Reading a binder site on S-adenosylmethionine decarboxylase proenzyme, one edit at a time

An arginine on a target helix, with an aspartate and a leucine just beyond it on the same chain, was the most distinctive feature of this site: charge and grease within reach of one binder helix. The target was S-adenosylmethionine decarboxylase proenzyme from Gemmatimonadota, possibly a single domain of it. Structures and outcomes alike were computed, not measured; each verdict on binding is a prediction resting on a score of the modelled interface.

Target sequence: MIPANTAGHEWVVEAFGCEPARLASPPVLHALFDAMIRELALHPVAPAQWHRFPEPGGITGMVMLAESHLTIHTFPEHGSACINLFCCTPRASWAWGERLRDLLGAEDVVVREFARDYVGGARVSVGGTAP
Starting binder sequence: NFEEFFKENPEKMQEFLEKIKKIIKENGKGDEEEKEELMERYSDMMELFEYYDELLEEEEEDEEELKKIDGALEIFMYAFDNFIELFEEFLENQ

Predicted starting complex, target first:
């Protein structure tokens, strides 16, 4: 039986209270993406692309995955980072709080999870709850 | 374990990393894109190692600073593990 792929999973993540120097460090952000790729078994199809802004030195990055895509944008001036991970098939969540604390020094992490529906059509309410 | 070796032997680690850099430079037959990526990761790894080494020189007694040192080592180890996989693949392709 071939499994039907009718939905995916997306995480929209904010990290707060991060160490500004880490948010402005390409080596740290490279390590963060590497950790996610390894621990979530993601498959890049091209090298990650990075852009570093002049003062205050934020960084934006993205990588195209066989699973879809991963992006980050950092704000050293606010001590925060925004991360998006979209996987075209359902996948277990990452240890966002622990890992972003370890890698970025984050004091608080907000994670919003979304099912991404590819089929649409007649929807049936199944007692959904807001996050 | 290798992480504990690093903590106890930072100068040996630095010598090891310099030998790896020399090996990469002296191998002229690899894919130029692969070699360029490998050296970029090497540079990342060295920058993270230097940060960790600087924190150790301050000899912190504060528990928060000790956690900062542990975090810096963890970041370096992530970069090191990823680099070593790329380096081994590079050597196999020579």
């Amino acid at each position: 039986m071939i499994p039907a792929n009718t939905a995916g999973h997306e995480w929209v993540v904010e990290a707060f209270g991060c160490e500004p120097a880490r948010l402005a460090s390409p080596p740290v952000l490279h390590a963060l993406f590497d950790a996610m790729i390894r621990e979530l078994a993601l498959h890049p199809v091209a090298p990650a692309q990075w852009h570093r802004f002049p003062e205050p030195g934020g960084i934006t990055g993205m990588v195209m995955l066989a699973e879809s895509h991963l992006t980050i944008h950092t704000f050293p001036e606010h001590g925060s980072a925004c991360i998006n991970l979209f996987c075209c098939t359902p996948r277990a969540s990452w240890a966002w709080g622990e890992r972003l604390r370890d890698l970025l020094g984050a004091e608080d992490v907000v994670v919003r999870e979304f099912a991404r529906d590819y089929v649409g059509g007649a929807r049936v309410s199944v007692g959904g709850t807001a996050p | 374990n290798f992480e504990e070796f690093f903590k106890e032997n930072p100068e040996k680690m630095q010598e090891f990393l310099e030998k790896i850099k020399k090996i990469i430079k002296e191998n002229g037959k690899g894919d130029e894109e692969e070699k360029e990526e490998l050296m970029e990761r090497y540079s990342d790894m060295m920058e993270l190692f230097e940060y960790y080494d600087e924190l150790l020189e301050e000899e912190e007694e504060d528990e928060e600073e000790l956690k900062k040192i542990d975090g810096a080592l963890e970041i370096f180890m992530y970069a090191f593990d990823n680099f070593i996989e790329l380096f081994e693949e590079f050597l196999e392709n020579q």

That arginine is R99, with D102 and L103 beside it. Two more target arginines, R22 and R38, an acid, D34, and a greasy patch of P27, V28, A31 and A35 completed the main surface. The 94-residue binder met it with helix 3 (R41, D44, E47, L48) and helix 4 (E74, I75, Y78, N82, E85).

The first candidate combined the edits R41E and A72K. Binder R41, on helix 3, had formed a salt bridge with target D34, while A72, on helix 4, only grazed R22. The candidate was far less likely to bind, by the model, and the parent sequence stayed as it was. No dependable placement of the complex emerged. E41 would have set an acid against D34, and that repulsion probably contributed, though the pair leaves the shares unsettled.

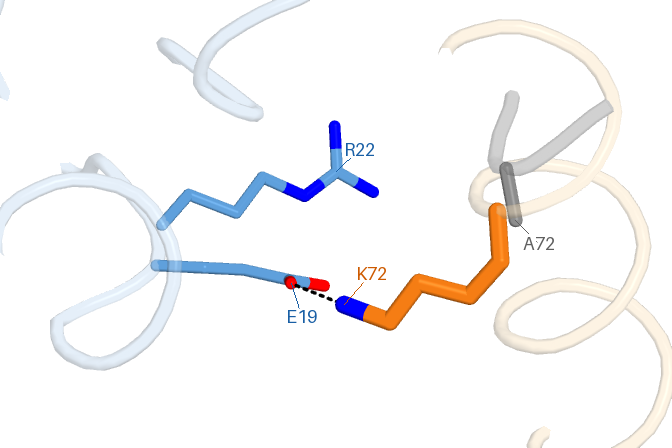
Close-up of A72K, with the old side chain in gray, the new one in orange and target residues E19 and R22 in blue. Dashes in these pictures mark polar contacts in a single prediction; some don't hold up in repeat predictions, and the text doesn't count them.

Next came Y51Q on helix 3 with E60D in a loop. Neither old residue had a lasting contact with the target. Predicted binding was greatly improved, so both edits were carried forward. Q51 and D60 made no steady contact either; the one gain was binder R41 resting against target H30. The contacts do not explain so large a change.

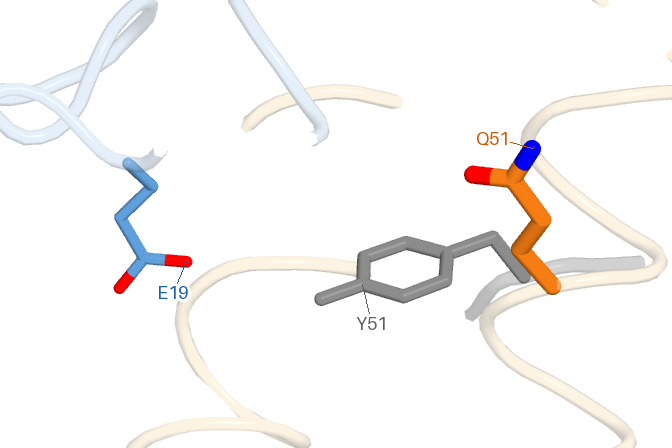
Close-up of Y51Q, with target residue E19 drawn.

On that new parent sequence, R41D was paired with N82T. R41 held D34 by a salt bridge and also lay against H30; N82, on helix 4, packed against D34 and hydrogen-bonded to R38 and to the backbone of A31. The candidate was expected to be a much weaker binder and was dropped. Its complex could not be placed with confidence. D41 would again have put like charges together at D34, a likely part of the trouble, but the effect of N82T could not be separated.

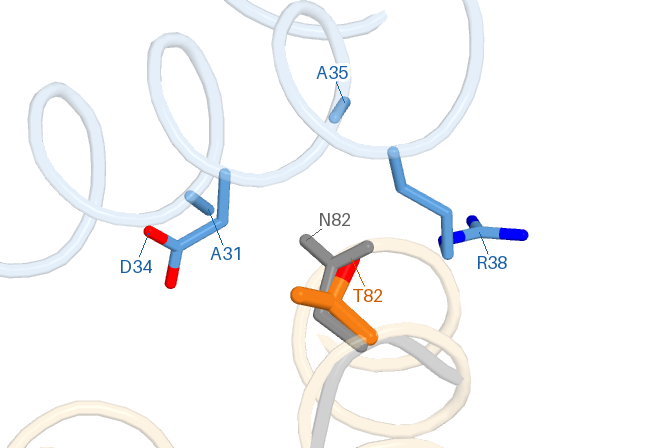
Close-up of N82T, laid onto the earlier design's pose, with target residues A31, D34, A35 and R38 drawn.

E74K and I75K then changed two neighbors on helix 4. E74 had packed on D102 despite their like charges, and I75 had nestled against R22 and L103. The double edit was predicted to diminish binding severely, and the parent sequence was kept. Again the model gave no trustworthy pose. A charged lysine is a poor replacement for greasy isoleucine beside L103 and the positive R22, which may be part of the reason.

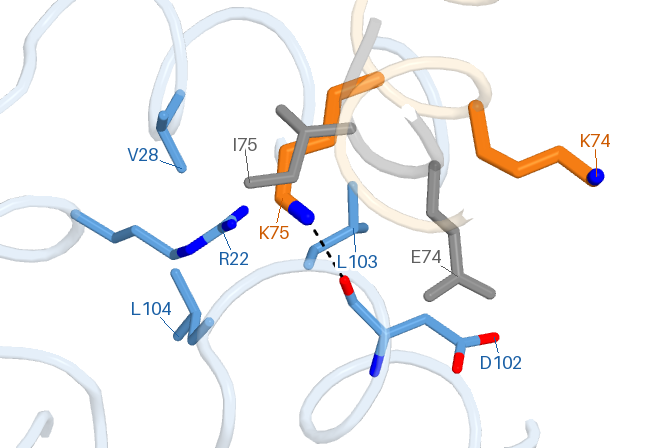
Close-up of I75K and E74K, with target residues R22, V28, D102, L103 and L104 drawn.

E47L and I75V were milder. E47 had packed on P27 from helix 3, and I75 still covered R22 and L103. Predicted binding was essentially unchanged, and neither edit was kept. L47 only skimmed P27, whereas V75 retained both of isoleucine's contacts, as might be expected of a slightly smaller greasy side chain.

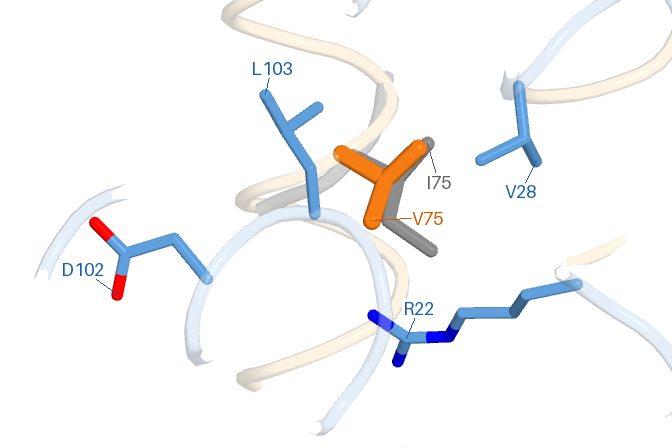
Close-up of I75V, with target residues R22, V28, D102 and L103 drawn.

Y78E and E85L followed, both on helix 4. Y78 had packed on A35, R99, D102 and L103 and hydrogen-bonded to D102; E85 had a salt bridge with R38. By the score this candidate was inferior, and it was set aside. E78 gained salt bridges with R38 and R99 but came close to the like-charged E39, while L85 hardly met R38. Losing the charge at 85 may have offset what E78 gained, although the two edits were not separated.

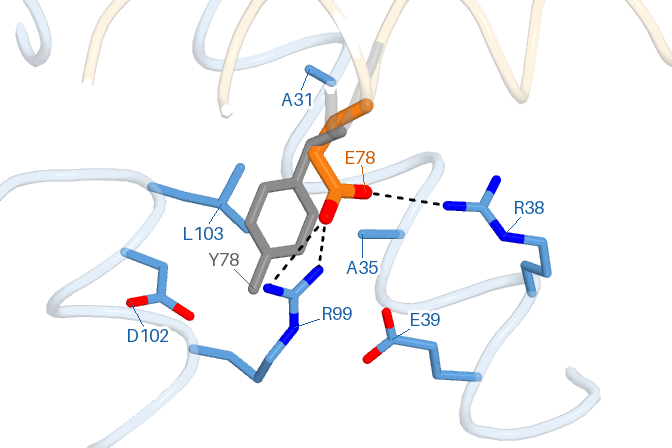
Close-up of Y78E, with target residues A31, A35, R38, E39, R99, D102 and L103 drawn.

The single edit Y78I replaced that same tyrosine, with its contacts to A35, R99, D102 and L103. The candidate was more likely to bind, by the model, and I78 joined the parent sequence. The pose shifted: I78 packed on A31, A35 and L103, L48 reached V28, and K68 packed on E19 while its backbone hydrogen-bonded to R22. R41 and D44 lost some packing, notably on H30. A compact, greasy side chain probably suits the alanines and leucine better than a polar-tipped aromatic.

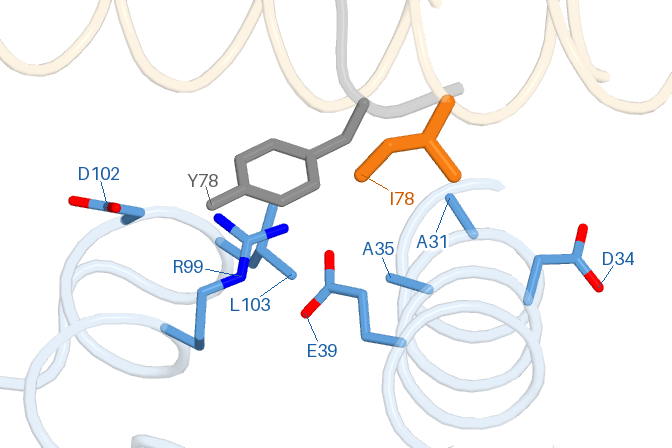
Close-up of Y78I, with target residues A31, D34, A35, E39, R99, D102 and L103 drawn.

L48F altered the helix 3 leucine that now packed on P27 and V28. It was expected to be a far weaker binder, so L48 remained. No reliable pose was found for the complex. Phenylalanine is also greasy, so its greater bulk is the likelier problem.

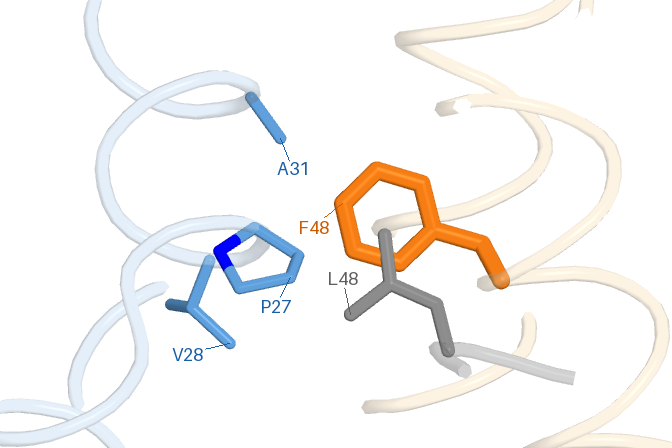
Close-up of L48F, with target residues P27, V28 and A31 drawn.

L48A went the other way in size at the same position, where leucine had covered P27 and V28. Predicted binding was sharply reduced, and the parent sequence stood. A48 kept no lasting contact, and the damage spread: I75 lost L103, and I78 lost both A35 and L103. Alanine was probably too small to fill the space.

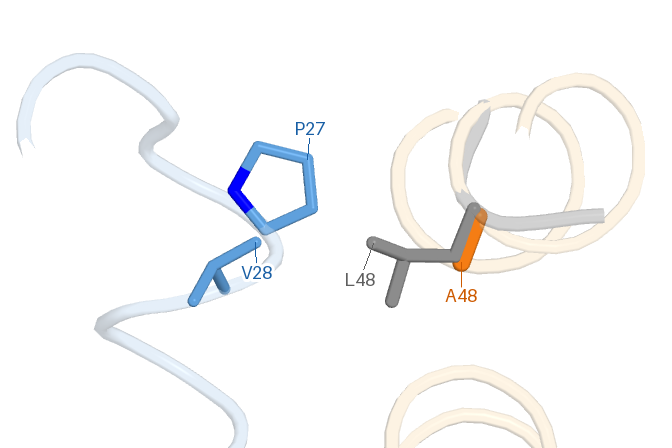
Close-up of L48A, with target residues P27 and V28 drawn.

D44N and E74T changed an acid on each helix. D44 had packed on P27 and hydrogen-bonded to H30; E74 now held R99 in a salt bridge and packed on L103, with D102 still an unfriendly neighbor. The pair was much inferior by the score, and neither edit was kept. N44 stayed on P27 but lost H30, and T74 made only slight contact with R99 and L103. The loss of negative charge facing R99 is a plausible cause, shared to an unknown degree with D44N.

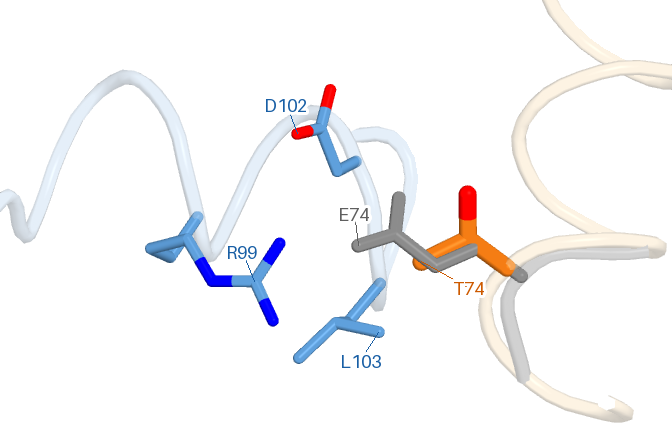
Close-up of E74T, with target residues R99, D102 and L103 drawn.

E47P and K68I came together next. E47 had packed on P27; K68, on helix 4, had packed on E19, with its backbone hydrogen-bonded to R22. The candidate was less likely to bind, by the model, and was not carried forward. P47 still met P27 and I68 kept the backbone bond, but the packing on E19 vanished. D44 packed on H30 while R41 lost its salt bridge with D34, and that lost charge pairing may explain part of the decline.

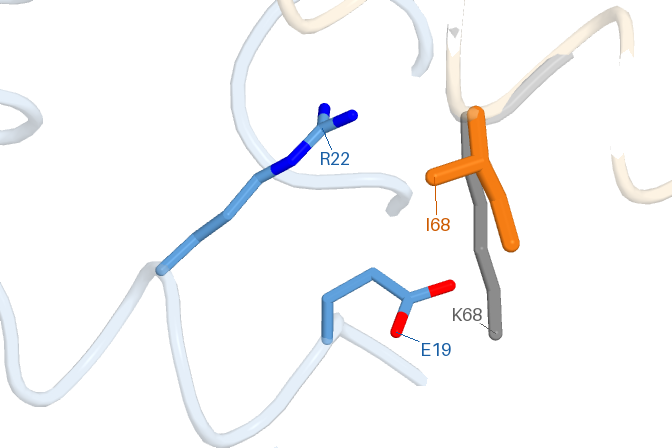
Close-up of K68I, with target residues E19 and R22 drawn.

F49L and N82T formed the following candidate. F49, on helix 3, had no steady target contact; N82 had packed on D34 and hydrogen-bonded to D34 and R38. The pair was predicted to boost binding, and both edits entered the parent sequence. T82 kept its packing on D34 and its bond to R38, giving up the bond to D34, while I78 gained packing on D34. Which edit helped, or whether both did, is not resolved.

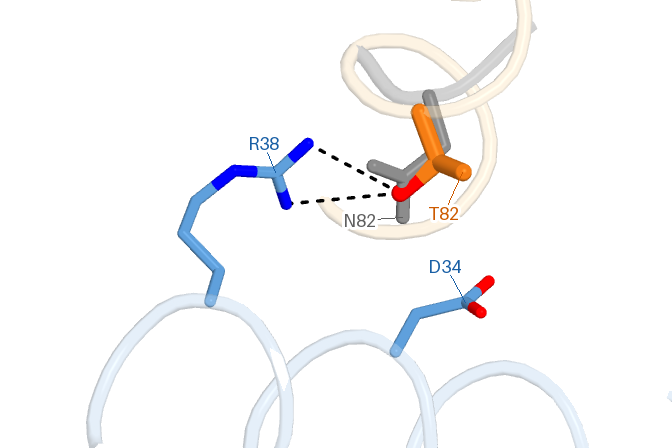
Close-up of N82T, with target residues D34 and R38 drawn.

I78T returned to the helix 4 isoleucine, by then packed on A31, D34, A35 and L103. This was expected to be a weaker binder, and I78 stayed. T78 kept only the two alanines; K68's backbone bond to R22 and E74's packing on L103 were lost as well. The smaller, more polar side chain probably covered too little of the greasy surface.

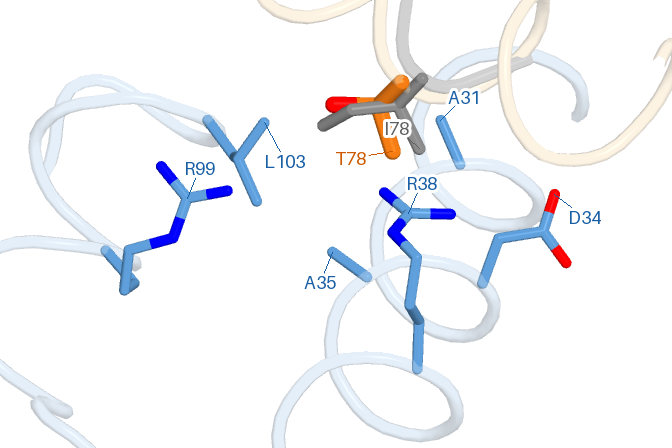
Close-up of I78T, with target residues A31, D34, A35, R38, R99 and L103 drawn.

A72Y and E74H were tried as a pair. A72 had scarcely met R22, while E74 bridged to R99 and packed on L103 near D102. The score put the candidate level with the parent sequence, which was retained. Y72 packed on R22, and H74 packed on and hydrogen-bonded to D102. Against that, the salt bridge to R99, K68's backbone bond to R22 and I75's packing on R22 were gone, so gains and losses may have balanced.

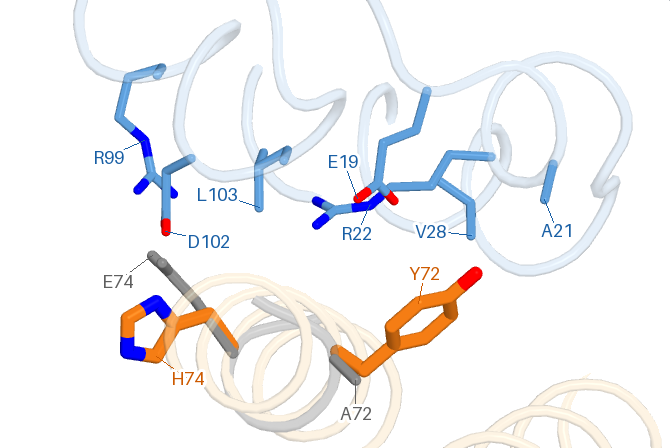
Close-up of E74H and A72Y, with target residues E19, A21, R22, V28, R99, D102 and L103 drawn.

L56Q lay on helix 3, where the leucine had no steady contact with the target. Predicted binding held about level, and the edit was not adopted. Q56 made no lasting contact either, consistent with a position away from the interface.

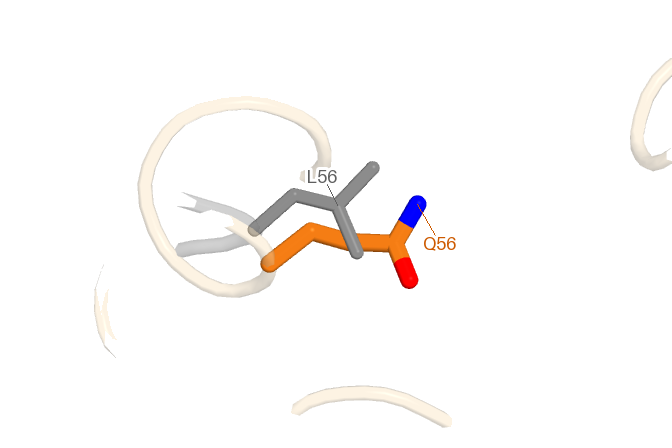
Close-up of L56Q, with no target residue near enough to be drawn.

N1S, in the loop at the start of the chain, was joined to E47I. N1 had no steady contact, and E47 packed on P27. By the model the candidate was about as likely to bind as its parent sequence, which stayed in place. S1 remained without contact and I47 still packed on P27, so proline appears to accept a greasy partner there.

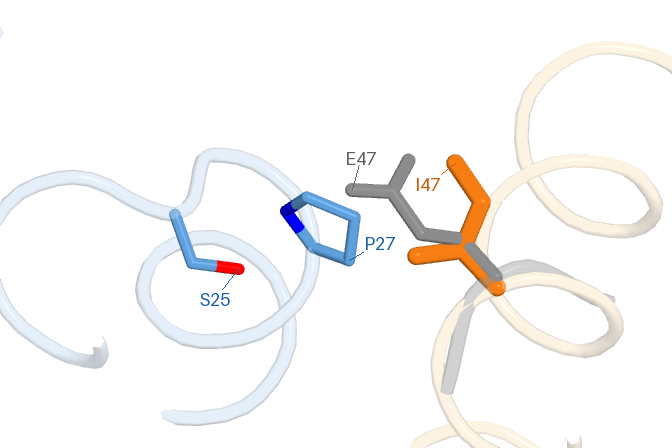
Close-up of E47I, with target residues S25 and P27 drawn.

G71S changed a helix 4 glycine that only brushed R22 and D102. The score showed no real difference, and G71 was kept. S71 hydrogen-bonded to R22 and to the backbone of D102, but K68's backbone bond to R22 disappeared, a trade that may have left little net gain.

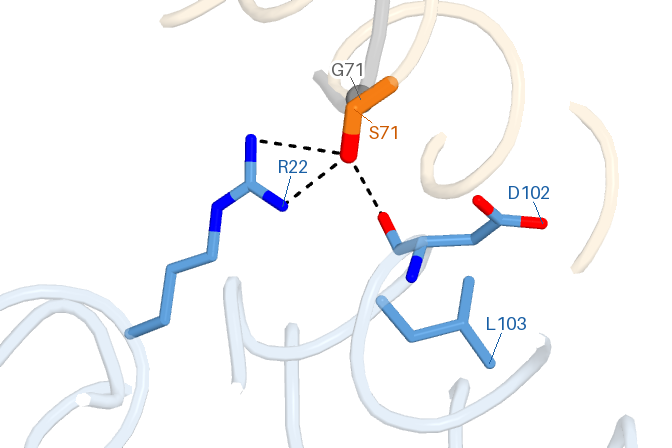
Close-up of G71S, with target residues R22, D102 and L103 drawn.

K68R swapped one positive side chain for another where K68 packed on E19 and its backbone bonded to R22. It was expected to bind about as well as the parent sequence, and lysine remained. R68 reproduced both contacts, as its matching charge would suggest.

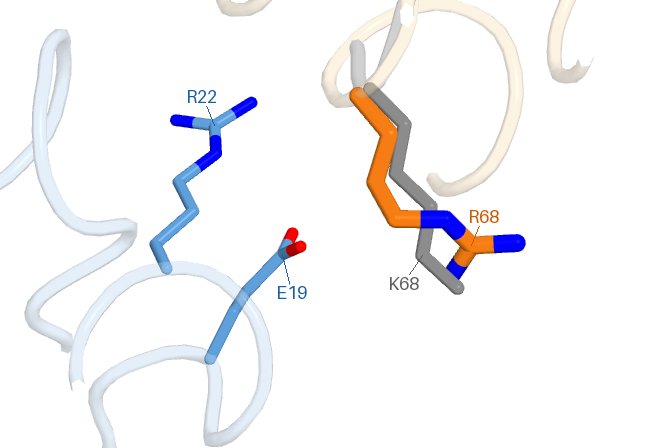
Close-up of K68R, with target residues E19 and R22 drawn.

E47Y and I75W put an aromatic on each helix. E47 had packed on P27, and I75 on R22, V28 and L103. The candidate was far inferior by the score and was rejected. Y47 stayed on P27, but W75 met A31 and L103 instead of the old trio, while K68 lost both its contacts and E74 came off L103. Tryptophan's bulk may have disturbed this packing, though Y47 cannot be cleared.

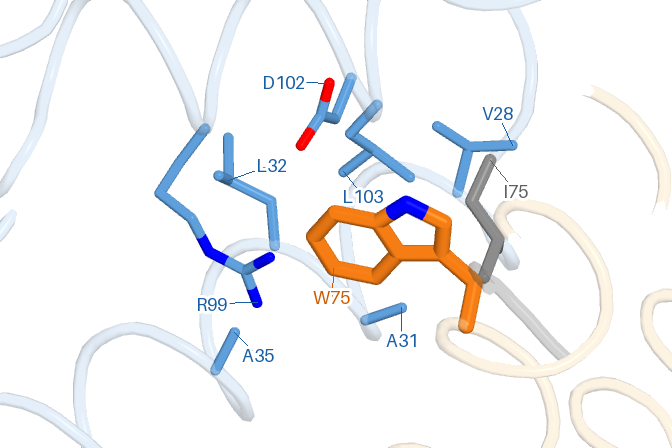
Close-up of I75W, with target residues V28, A31, L32, A35, R99, D102 and L103 drawn.

The best design overall was therefore the start plus Y51Q, E60D, Y78I, F49L and N82T, and it was predicted to be a far stronger binder than the start.

Final binder sequence: NFEEFFKENPEKMQEFLEKIKKIIKENGKGDEEEKEELMERYSDMMELLEQYDELLEEEDEDEEELKKIDGALEIFMIAFDTFIELFEEFLENQ

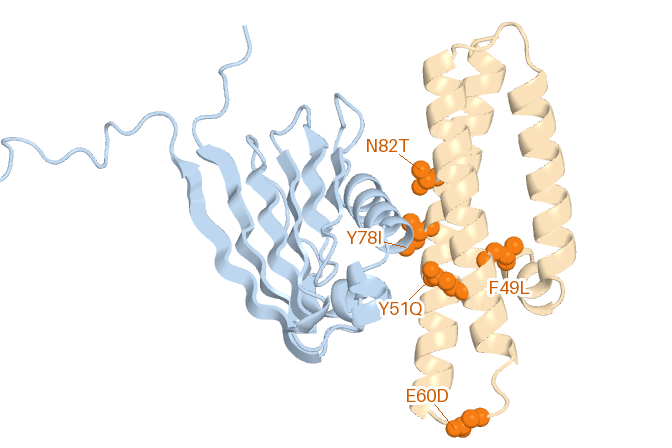
The whole final complex, with the target in pale blue, the binder in pale orange and the side chains that differ from the start as orange spheres.

For this target, the predictions favor a greasy core flanked by matched charges. L48 is the clearest requirement: both a larger and a smaller side chain, each tried alone, cost a great deal. Position 78 favors isoleucine over tyrosine or threonine against A31, A35 and L103. Position 75 favors a medium-sized greasy residue; valine was tolerated, while lysine and tryptophan came in pairs that fared badly.

Around that core, R41 suits D34, and acids there are best avoided, since both pairs containing one collapsed. E85 suits R38, and E74 suits R99, though histidine at 74 was tolerated alongside A72Y. D44 is worth keeping for H30, on evidence from one pair only. Threonine at 82 is acceptable and perhaps helpful, despite an earlier failure beside R41D. Lysine or arginine serves at 68 near E19. Position 47 is more forgiving, accepting leucine or isoleucine against P27, while proline and tyrosine appeared only in losing pairs. Finally, Q51, D60 and L49 belong to the favored sequence without touching the target steadily, so their value remains unexplained and should not be read as a contact rule.